How does a protein grip a surface where acidic side chains, which favor water, lie among greasy ones, which avoid it? This site on a YchJ family protein from Thiomicrospira poses that problem, with an aspartate-rich loop beside aromatic residues. The binder is a nanobody. All structures and binding changes here are computed predictions, not laboratory observations.

Target sequence: MLNSNNSLPKSSKGCACTSGKKYSDCCQPLHNKTQPALTAEALMRSRFSGFCLGLTDYLLKSWCDTTRPNDLDLTDQPNWLKLVIYQTHMGLEKHAIGTVEFGAFYQHGEKLEEMREISQFQRNSNGQWCYLSGEIIS

Starting nanobody: QVQLQESGGGLVQPGGSLRLSCAASGTTYSYGTMGWYRQAPGKERELVASINIFGISKYAESVEGRFTISRDNVKNTLYLQMNSLKPEDTAMYYCRDNFFGSWGQGTQVTVSS

Here is the predicted structure of the unmutated complex.
Amino acid sequence: MLNSNNSLPKSSKGCACTSGKKYSDCCQPLHNKTQPALTAEALMRSRFSGFCLGLTDYLLKSWCDTTRPNDLDLTDQPNWLKLVIYQTHMGLEKHAIGTVEFGAFYQHGEKLEEMREISQFQRNSNGQWCYLSGEIIS
Amino acid sequence: QVQLQESGGGLVQPGGSLRLSCAASGTTYSYGTMGWYRQAPGKERELVASINIFGISKYAESVEGRFTISRDNVKNTLYLQMNSLKPEDTAMYYCRDNFFGSWGQGTQVTVSS
Repeated sequence: MLNSNNSLPKSSKGCACTSGKKYSDCCQPLHNKTQPALTAEALMRSRFSGFCLGLTDYLLKSWCDTTRPNDLDLTDQPNWLKLVIYQTHMGLEKHAIGTVEFGAFYQHGEKLEEMREISQFQRNSNGQWCYLSGEIIS
Repeated sequence: QVQLQESGGGLVQPGGSLRLSCAASGTTYSYGTMGWYRQAPGKERELVASINIFGISKYAESVEGRFTISRDNVKNTLYLQMNSLKPEDTAMYYCRDNFFGSWGQGTQVTVSS
């Protein structure tokens, strides 16, 4: 029964956010809440890997309260292959807002396709980064 | 629970266009895949188009290139732009929220030759 290779990635594997780091050194501490995201980009990467891993609770909790949906349906998401960060504005440890423009790549047949988004982030009342909204531009 | 209300159907000549709308309301907002289905008399209800939370859409082969699904998350409204309509597109059109499994009441599209 433990024969599935479709399980959550082991902590020694490369992080699904394609940072080049092991999951245990990248998004896992954010997913298991032992560390907060220090920057908007770090939060964005953790949300991408959260989508890859189907972490619905994490995704909802990392949404800003004002824009959080009550329910999130991940059943029709594509097979995410990689993430590329194109640009960030603000979103550093001293900032209160930030944006991240990224491309999320997925397989469609034999073609690699891109979903491109500009995501907005801000601090919540606890001083932690949260996802506010995004504009899909692909 | 979510309530779905379709509108925009009607009678149109072949080659014409219609834009269907589906307004979603209810106790809570959900963010998930939504779709348009259609049912002609004596046939099973079939998927026409769907769109997921990432804006990735899928279309039935019979409508690809002619129909465009979209959503407006601010207005909580799903749209279906139908161009180059054919008599075989005649059907009752329904919107559906896949998460709740809810259906609207439907809106009739009739394409007369």

Numbering runs sequentially along each chain, and residues are the binder's unless identified as the target's. Each mutant is compared with the parent sequence, the best design so far, and only a predicted improvement is carried forward.

## Position 32

Should we expect p.Gly32Val to boost binding? Yes, a boost is predicted. In CDR1, the first binding loop, Gly32 only grazes target Asp73, whereas valine rests against it, plausibly filling empty space. Asn52 also gains contact with target Asp76, and Phe100 with target Asp71. Val32 joins the parent sequence.

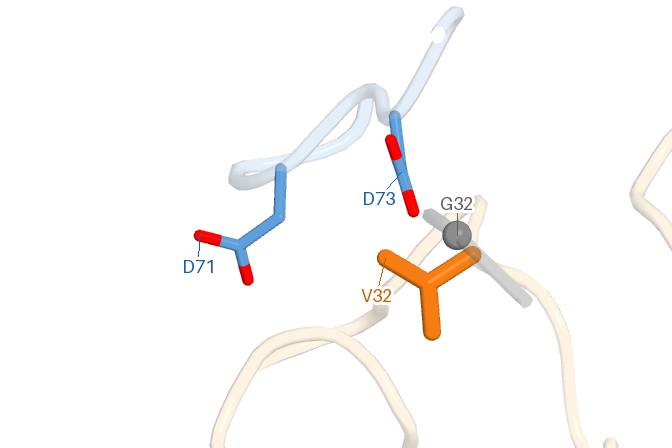
p.Gly32Val beside target Asp71 and Asp73, with the old residue gray, the new orange and the target's blue. Here and below, any dashes link polar atoms that lie close in one sampled model; the discussion ignores those that don't recur across predictions.

## Positions 99 and 100

Is the mutant with p.Phe99Leu and p.Phe100Arg the better binder? Yes, it is predicted to be better. In CDR3, Leu99 touches target Asp71 as well as Asp73, and Arg100 replaces the ring's contact with target Asp71 with a salt bridge. Val32 loses its contact with target Asp73. Charge pairing may explain the gain, but neither substitution is tested alone. Both are kept.

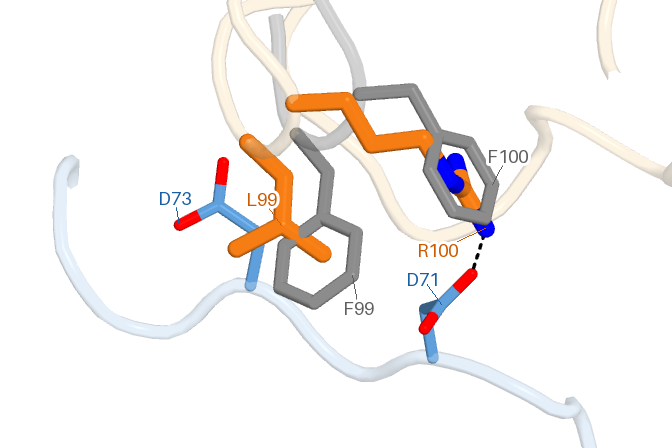
p.Phe99Leu and p.Phe100Arg beside target Asp71 and Asp73.

## Position 27

Is p.Thr27Asn a gain or a loss for binding? Seemingly neither, as the prediction is a wash. Thr27 in CDR1 only brushes target Asn70 and Asp71, and asparagine makes no lasting contact, so little appears to be at stake.

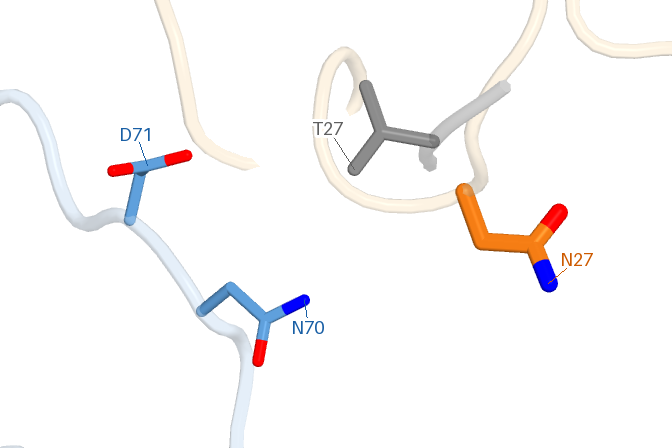
p.Thr27Asn near target Asn70 and Asp71.

## Position 31

Is p.Tyr31Ile a good idea or a bad one? A bad one, with predicted binding dropping sharply. Like tyrosine, isoleucine at this CDR1 position meets target Trp63, Pro69 and Leu72 and shares a backbone hydrogen bond with target Asp73. Backbone bonds to target Asn70 and Asp71 even appear along the loop. The contacts do not explain the loss, though a flat ring may fit better.

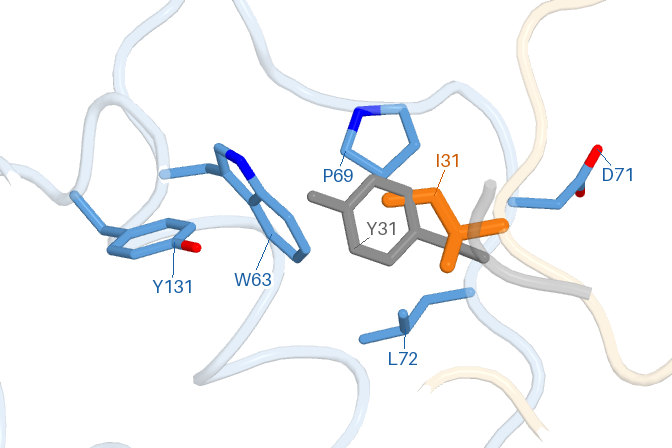
p.Tyr31Ile among target Trp63, Pro69 and Leu72.

## Positions 31 and 56

Could p.Tyr31Ile with p.Ile56Leu give a tighter hold? No, the computed hold is far looser, and the mutant cannot be placed reliably. In the parent sequence, Ile56 of CDR2 lies against target Pro78 and Tyr106. Since p.Tyr31Ile is very costly alone, leucine's share is unknown.

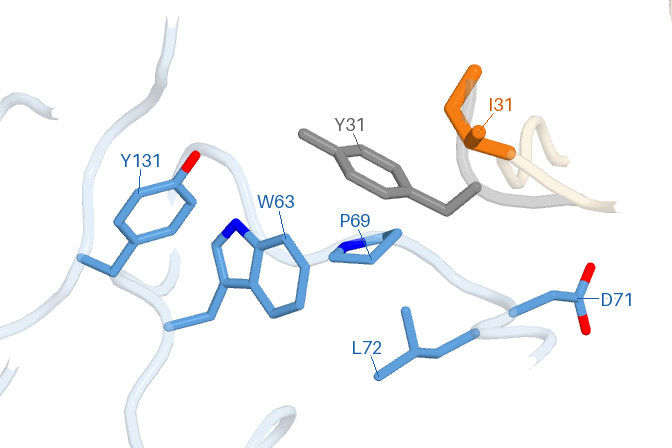
p.Tyr31Ile overlaid on the earlier pose, near target Trp63, Pro69 and Leu72.

## Positions 31 and 98

Should we expect p.Tyr31Asn with p.Asn98Gly to boost binding? No, expect a steep decline. Of tyrosine's target partners, the small, polar Asn31 keeps only Trp63, while Gly98 in CDR3 gives up a hydrogen bond to target Asp73. Thr33 and Asn52 also lose contacts, although Ile53 reaches target Phe51. Either substitution could be responsible.

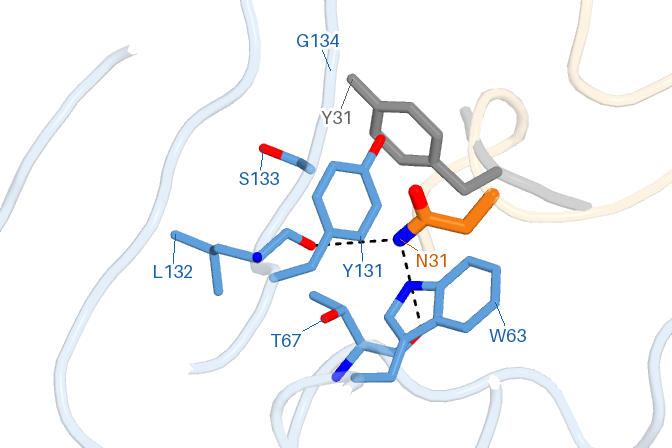
p.Tyr31Asn near target Trp63, Thr67 and Tyr131, with the old binder overlaid on the new pose.

## Position 33

Is the p.Thr33His mutant the better binder? No, it is predicted to be worse. Histidine keeps this CDR1 position's contacts with target Asp73 and Asp76 and adds a hydrogen bond to the latter. However, Asn52 stops pressing against that aspartate, so the larger ring may crowd its neighbor.

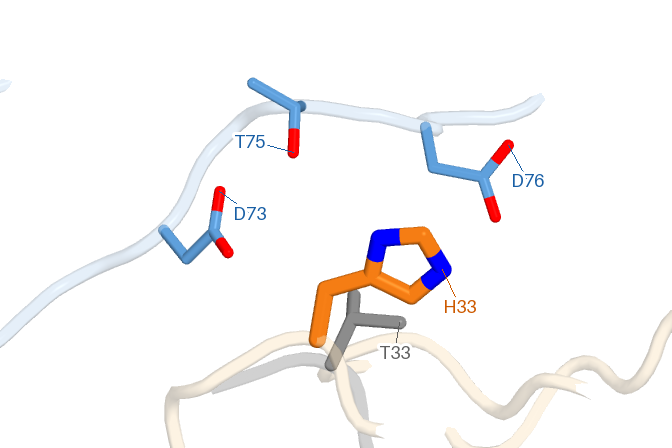
p.Thr33His beside target Asp73, Thr75 and Asp76.

## Positions 54 and 55

Is p.Phe54Leu with p.Gly55Ala a gain or a loss? The prediction is a large loss, with no trustworthy bound arrangement. In the parent's CDR2, Phe54 nestles among target Phe51, Gln77, Pro78, Trp80 and Met115, while Gly55 skims target Ile136. Leucine may underfill this largely hydrophobic pocket, or alanine may strain the loop.

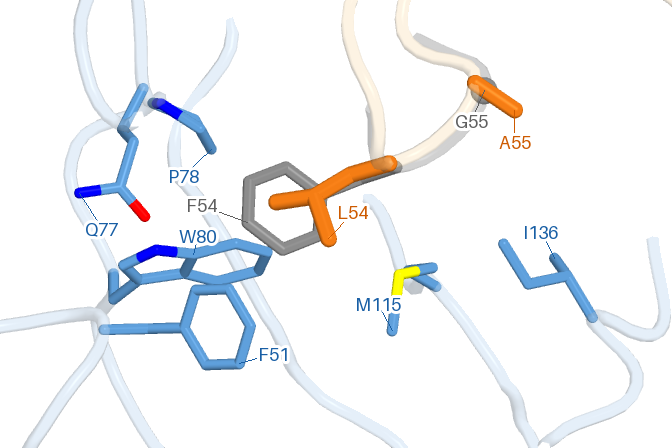
p.Phe54Leu and p.Gly55Ala among target Phe51, Trp80, Met115 and Ile136.

## Positions 33 and 52

Is pairing p.Thr33Arg with p.Asn52Arg a good idea? No, modelled binding drops. Arg33 and CDR2's Arg52 both form salt bridges with target Asp76, where neutral residues touch it in the parent. But Lys58 loses its own bridge there, and Phe54 loses target Gln77 and Pro78. The new charge pairs seem to displace more useful contacts.

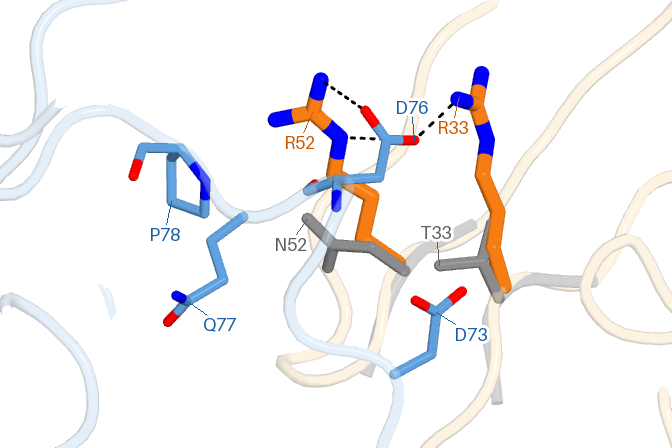
p.Thr33Arg and p.Asn52Arg around target Asp73, Asp76, Gln77 and Pro78.

## Positions 29 and 99

Could p.Tyr29Leu with p.Leu99Phe tighten the hold? Yes, a tighter hold is predicted. Position 29 in CDR1 has no persistent target contact before or after, and the restored Phe99 touches target Asp71 and Asp73 as leucine does. Val32 and Ile53 now settle against target Asp73, suggesting an indirect benefit that cannot be assigned to either substitution. Both enter the parent sequence.

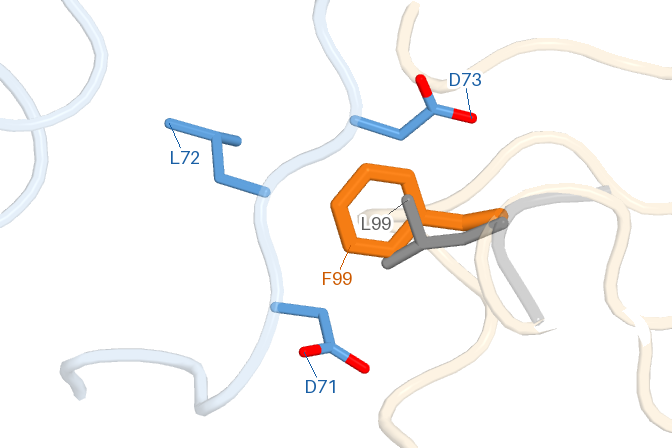
p.Leu99Phe beside target Asp71, Leu72 and Asp73.

## Position 58

Should we expect p.Lys58Ser to boost binding? No, expect a large decline, with the binder's placement left uncertain. Lys58 in CDR2 forms a salt bridge with target Asp76. Short, neutral serine cannot replace it, which suggests that this charge pair matters.

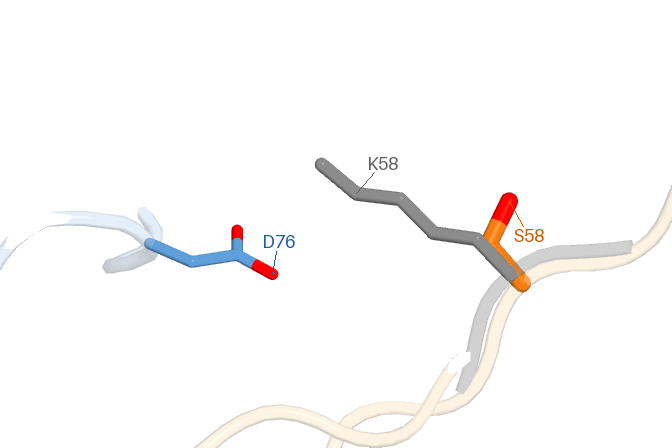
p.Lys58Ser overlaid on the earlier pose, near target Asp76.

## Positions 32 and 56

Is the mutant with p.Val32Ile and p.Ile56Leu the better binder? No, it is predicted to be far worse, and no dependable complex emerges. The parent's Val32 touches target Asp73, and its Ile56 touches target Pro78 and Tyr106. Both replacements remain hydrophobic, so shape at one or both positions is the likelier problem.

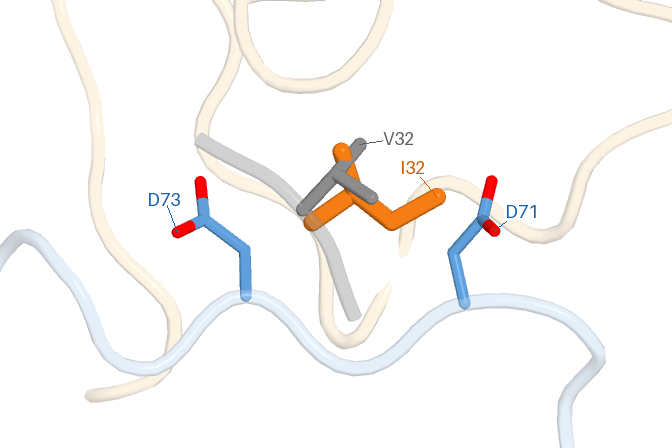
p.Val32Ile overlaid on the earlier pose, near target Asp71 and Asp73.

## Positions 31 and 53

Is p.Tyr31Trp with p.Ile53Val a good idea or a bad one? A bad one, as predicted binding falls steeply and the geometry is unresolved. Tryptophan may be too bulky for tyrosine's place by target Trp63, or the shorter valine may forfeit Ile53's contact with target Asp73 from CDR2.

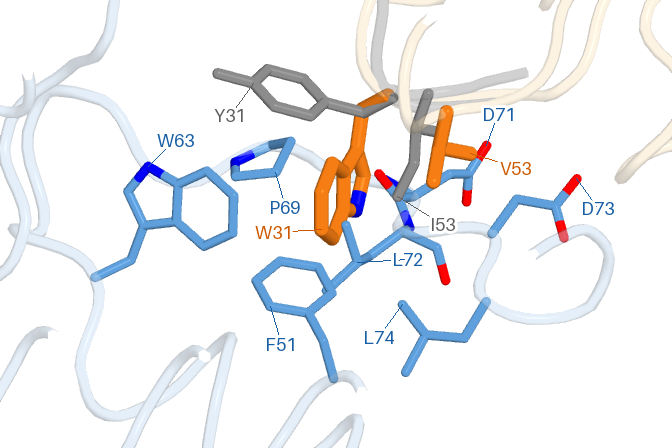
p.Tyr31Trp and p.Ile53Val overlaid on the earlier pose, near target Phe51, Trp63 and Asp73.

## Positions 33 and 52 again

Could p.Thr33Asp with p.Asn52Ser give a tighter hold? No, the modelled hold is much looser, without a credible structure. In the parent, Thr33 hydrogen-bonds to target Asp73, and Asn52 to the backbone of target Asp76. Aspartate may be repelled by this acidic loop, and serine may not reach far enough.

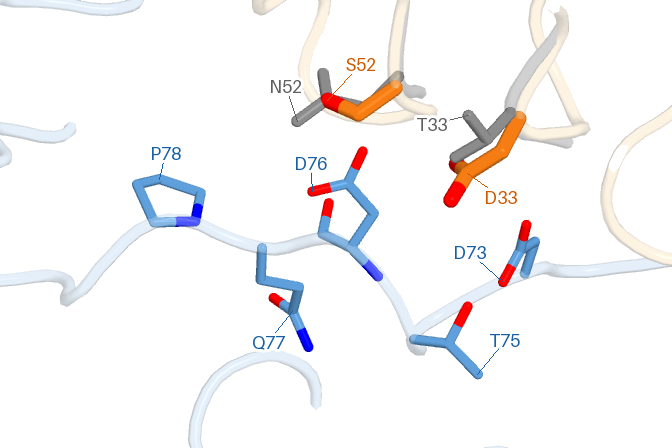
p.Thr33Asp and p.Asn52Ser overlaid on the earlier pose, near target Asp73 and Asp76.

## Positions 31 and 33

Is p.Tyr31Arg with p.Thr33Asn a gain or a loss? A loss is predicted. Arg31 still lies against target Trp63 and Pro69 but misses Leu72. Asn33 retains only the backbone hydrogen bond to target Asp73, and Asn52 loses its packing against target Asp76. Any of these losses could contribute.

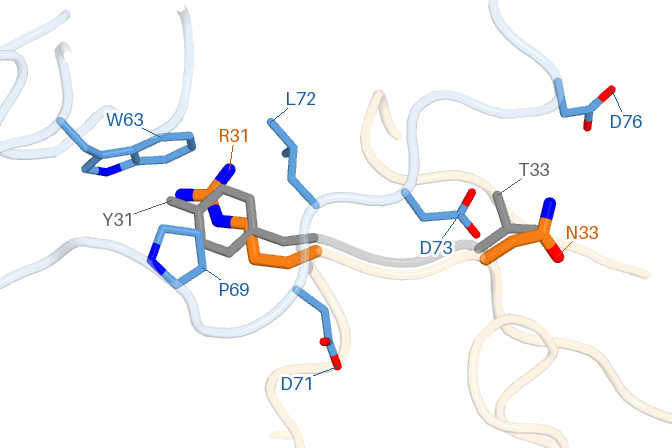
p.Tyr31Arg and p.Thr33Asn near target Trp63, Pro69, Leu72 and Asp73.

## Position 52

Is p.Asn52Ile a good idea? No, computed binding drops. Isoleucine touches target Asp76 and Pro78, but its side chain cannot make asparagine's hydrogen bond to the target's Asp76 backbone. Ile53 also loses target Asp73. Extra greasy contact apparently fails to compensate.

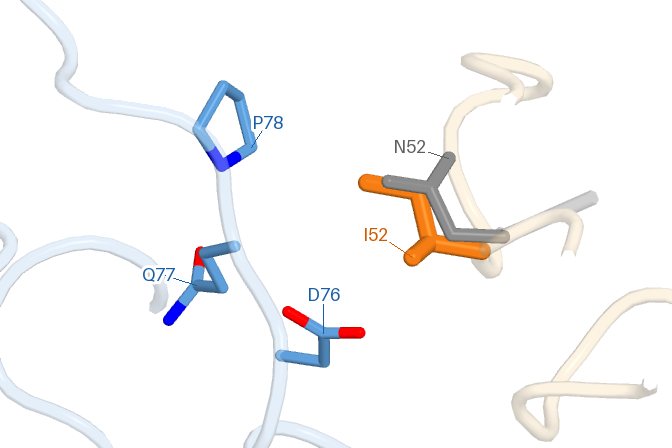
p.Asn52Ile beside target Asp76, Gln77 and Pro78.

## Positions 54 and 99

Could p.Phe54Pro with p.Phe99Arg tighten the hold? No, a far looser hold is predicted, and the new contacts are uncertain. Proline removes the aromatic ring from the pocket at target Trp80 and constrains the backbone, while arginine replaces the ring against target Asp71 and Asp73. The emptied pocket is a plausible cause, though not isolated.

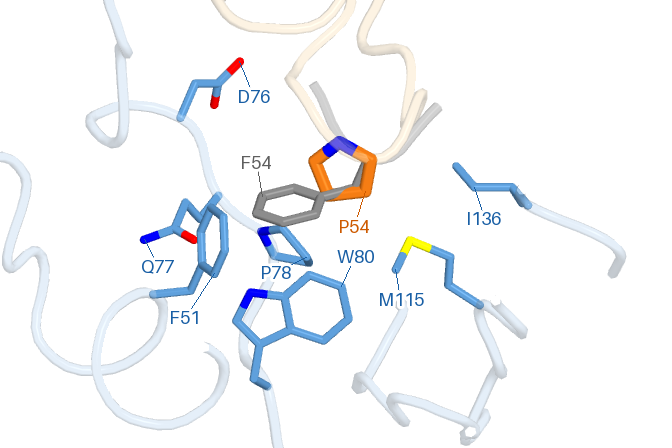
p.Phe54Pro among target Phe51, Pro78, Trp80 and Met115.

## Positions 52 and 54

Should we expect p.Asn52Asp with p.Phe54Val to boost binding? No, expect a severe decline, with no well-defined fit. Aspartate puts negative charge where Asn52 bonds to target Asp76, and valine is probably too small for Phe54's pocket. Both could hurt.

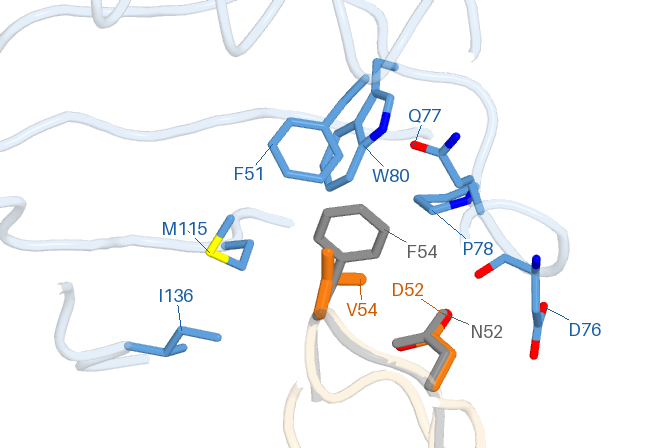
p.Asn52Asp and p.Phe54Val overlaid on the earlier pose, near target Phe51, Asp76 and Trp80.

## What this target wants

The best design carries p.Tyr29Leu, p.Gly32Val and p.Phe100Arg, with position 99 back to phenylalanine. It is predicted to bind far better than the starting nanobody, through a confidently modelled interface.

Final sequence: QVQLQESGGGLVQPGGSLRLSCAASGTTLSYVTMGWYRQAPGKERELVASINIFGISKYAESVEGRFTISRDNVKNTLYLQMNSLKPEDTAMYYCRDNFRGSWGQGTQVTVSS

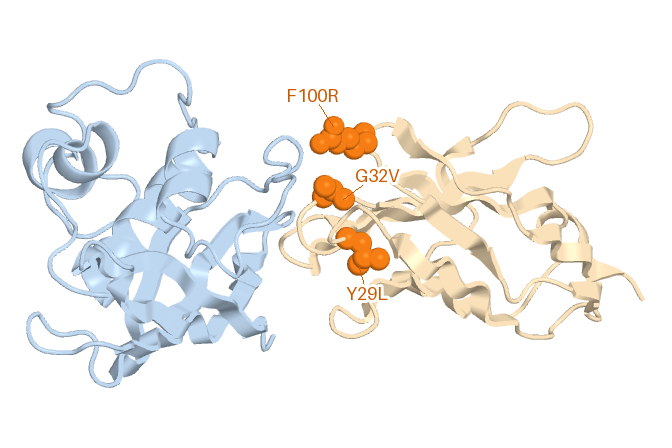
The final complex, with the target pale blue, the binder pale orange and side chains that differ from the start as orange spheres.

The predictions favor aromatic anchors on the hydrophobic patches: Tyr31 against target Trp63, Pro69 and Leu72, and Phe54 among target Phe51, Pro78, Trp80 and Met115, with Ile56 nearby. The case for Phe54 and Ile56 is less direct, since neither is changed alone.

Along the acidic loop, they favor positive charge in particular places, with Lys58 at target Asp76 and Arg100 at target Asp71. Compact, neutral hydrogen bonders suit positions 33 and 52, while Val32, Ile53 and Phe99 supply nonpolar packing around target Asp73.

They argue against replacing the anchors, removing Lys58, or putting bulky or acidic residues at 33 and 52. Even an added salt bridge or hydrogen bond can accompany weaker predicted binding when neighboring contacts are lost.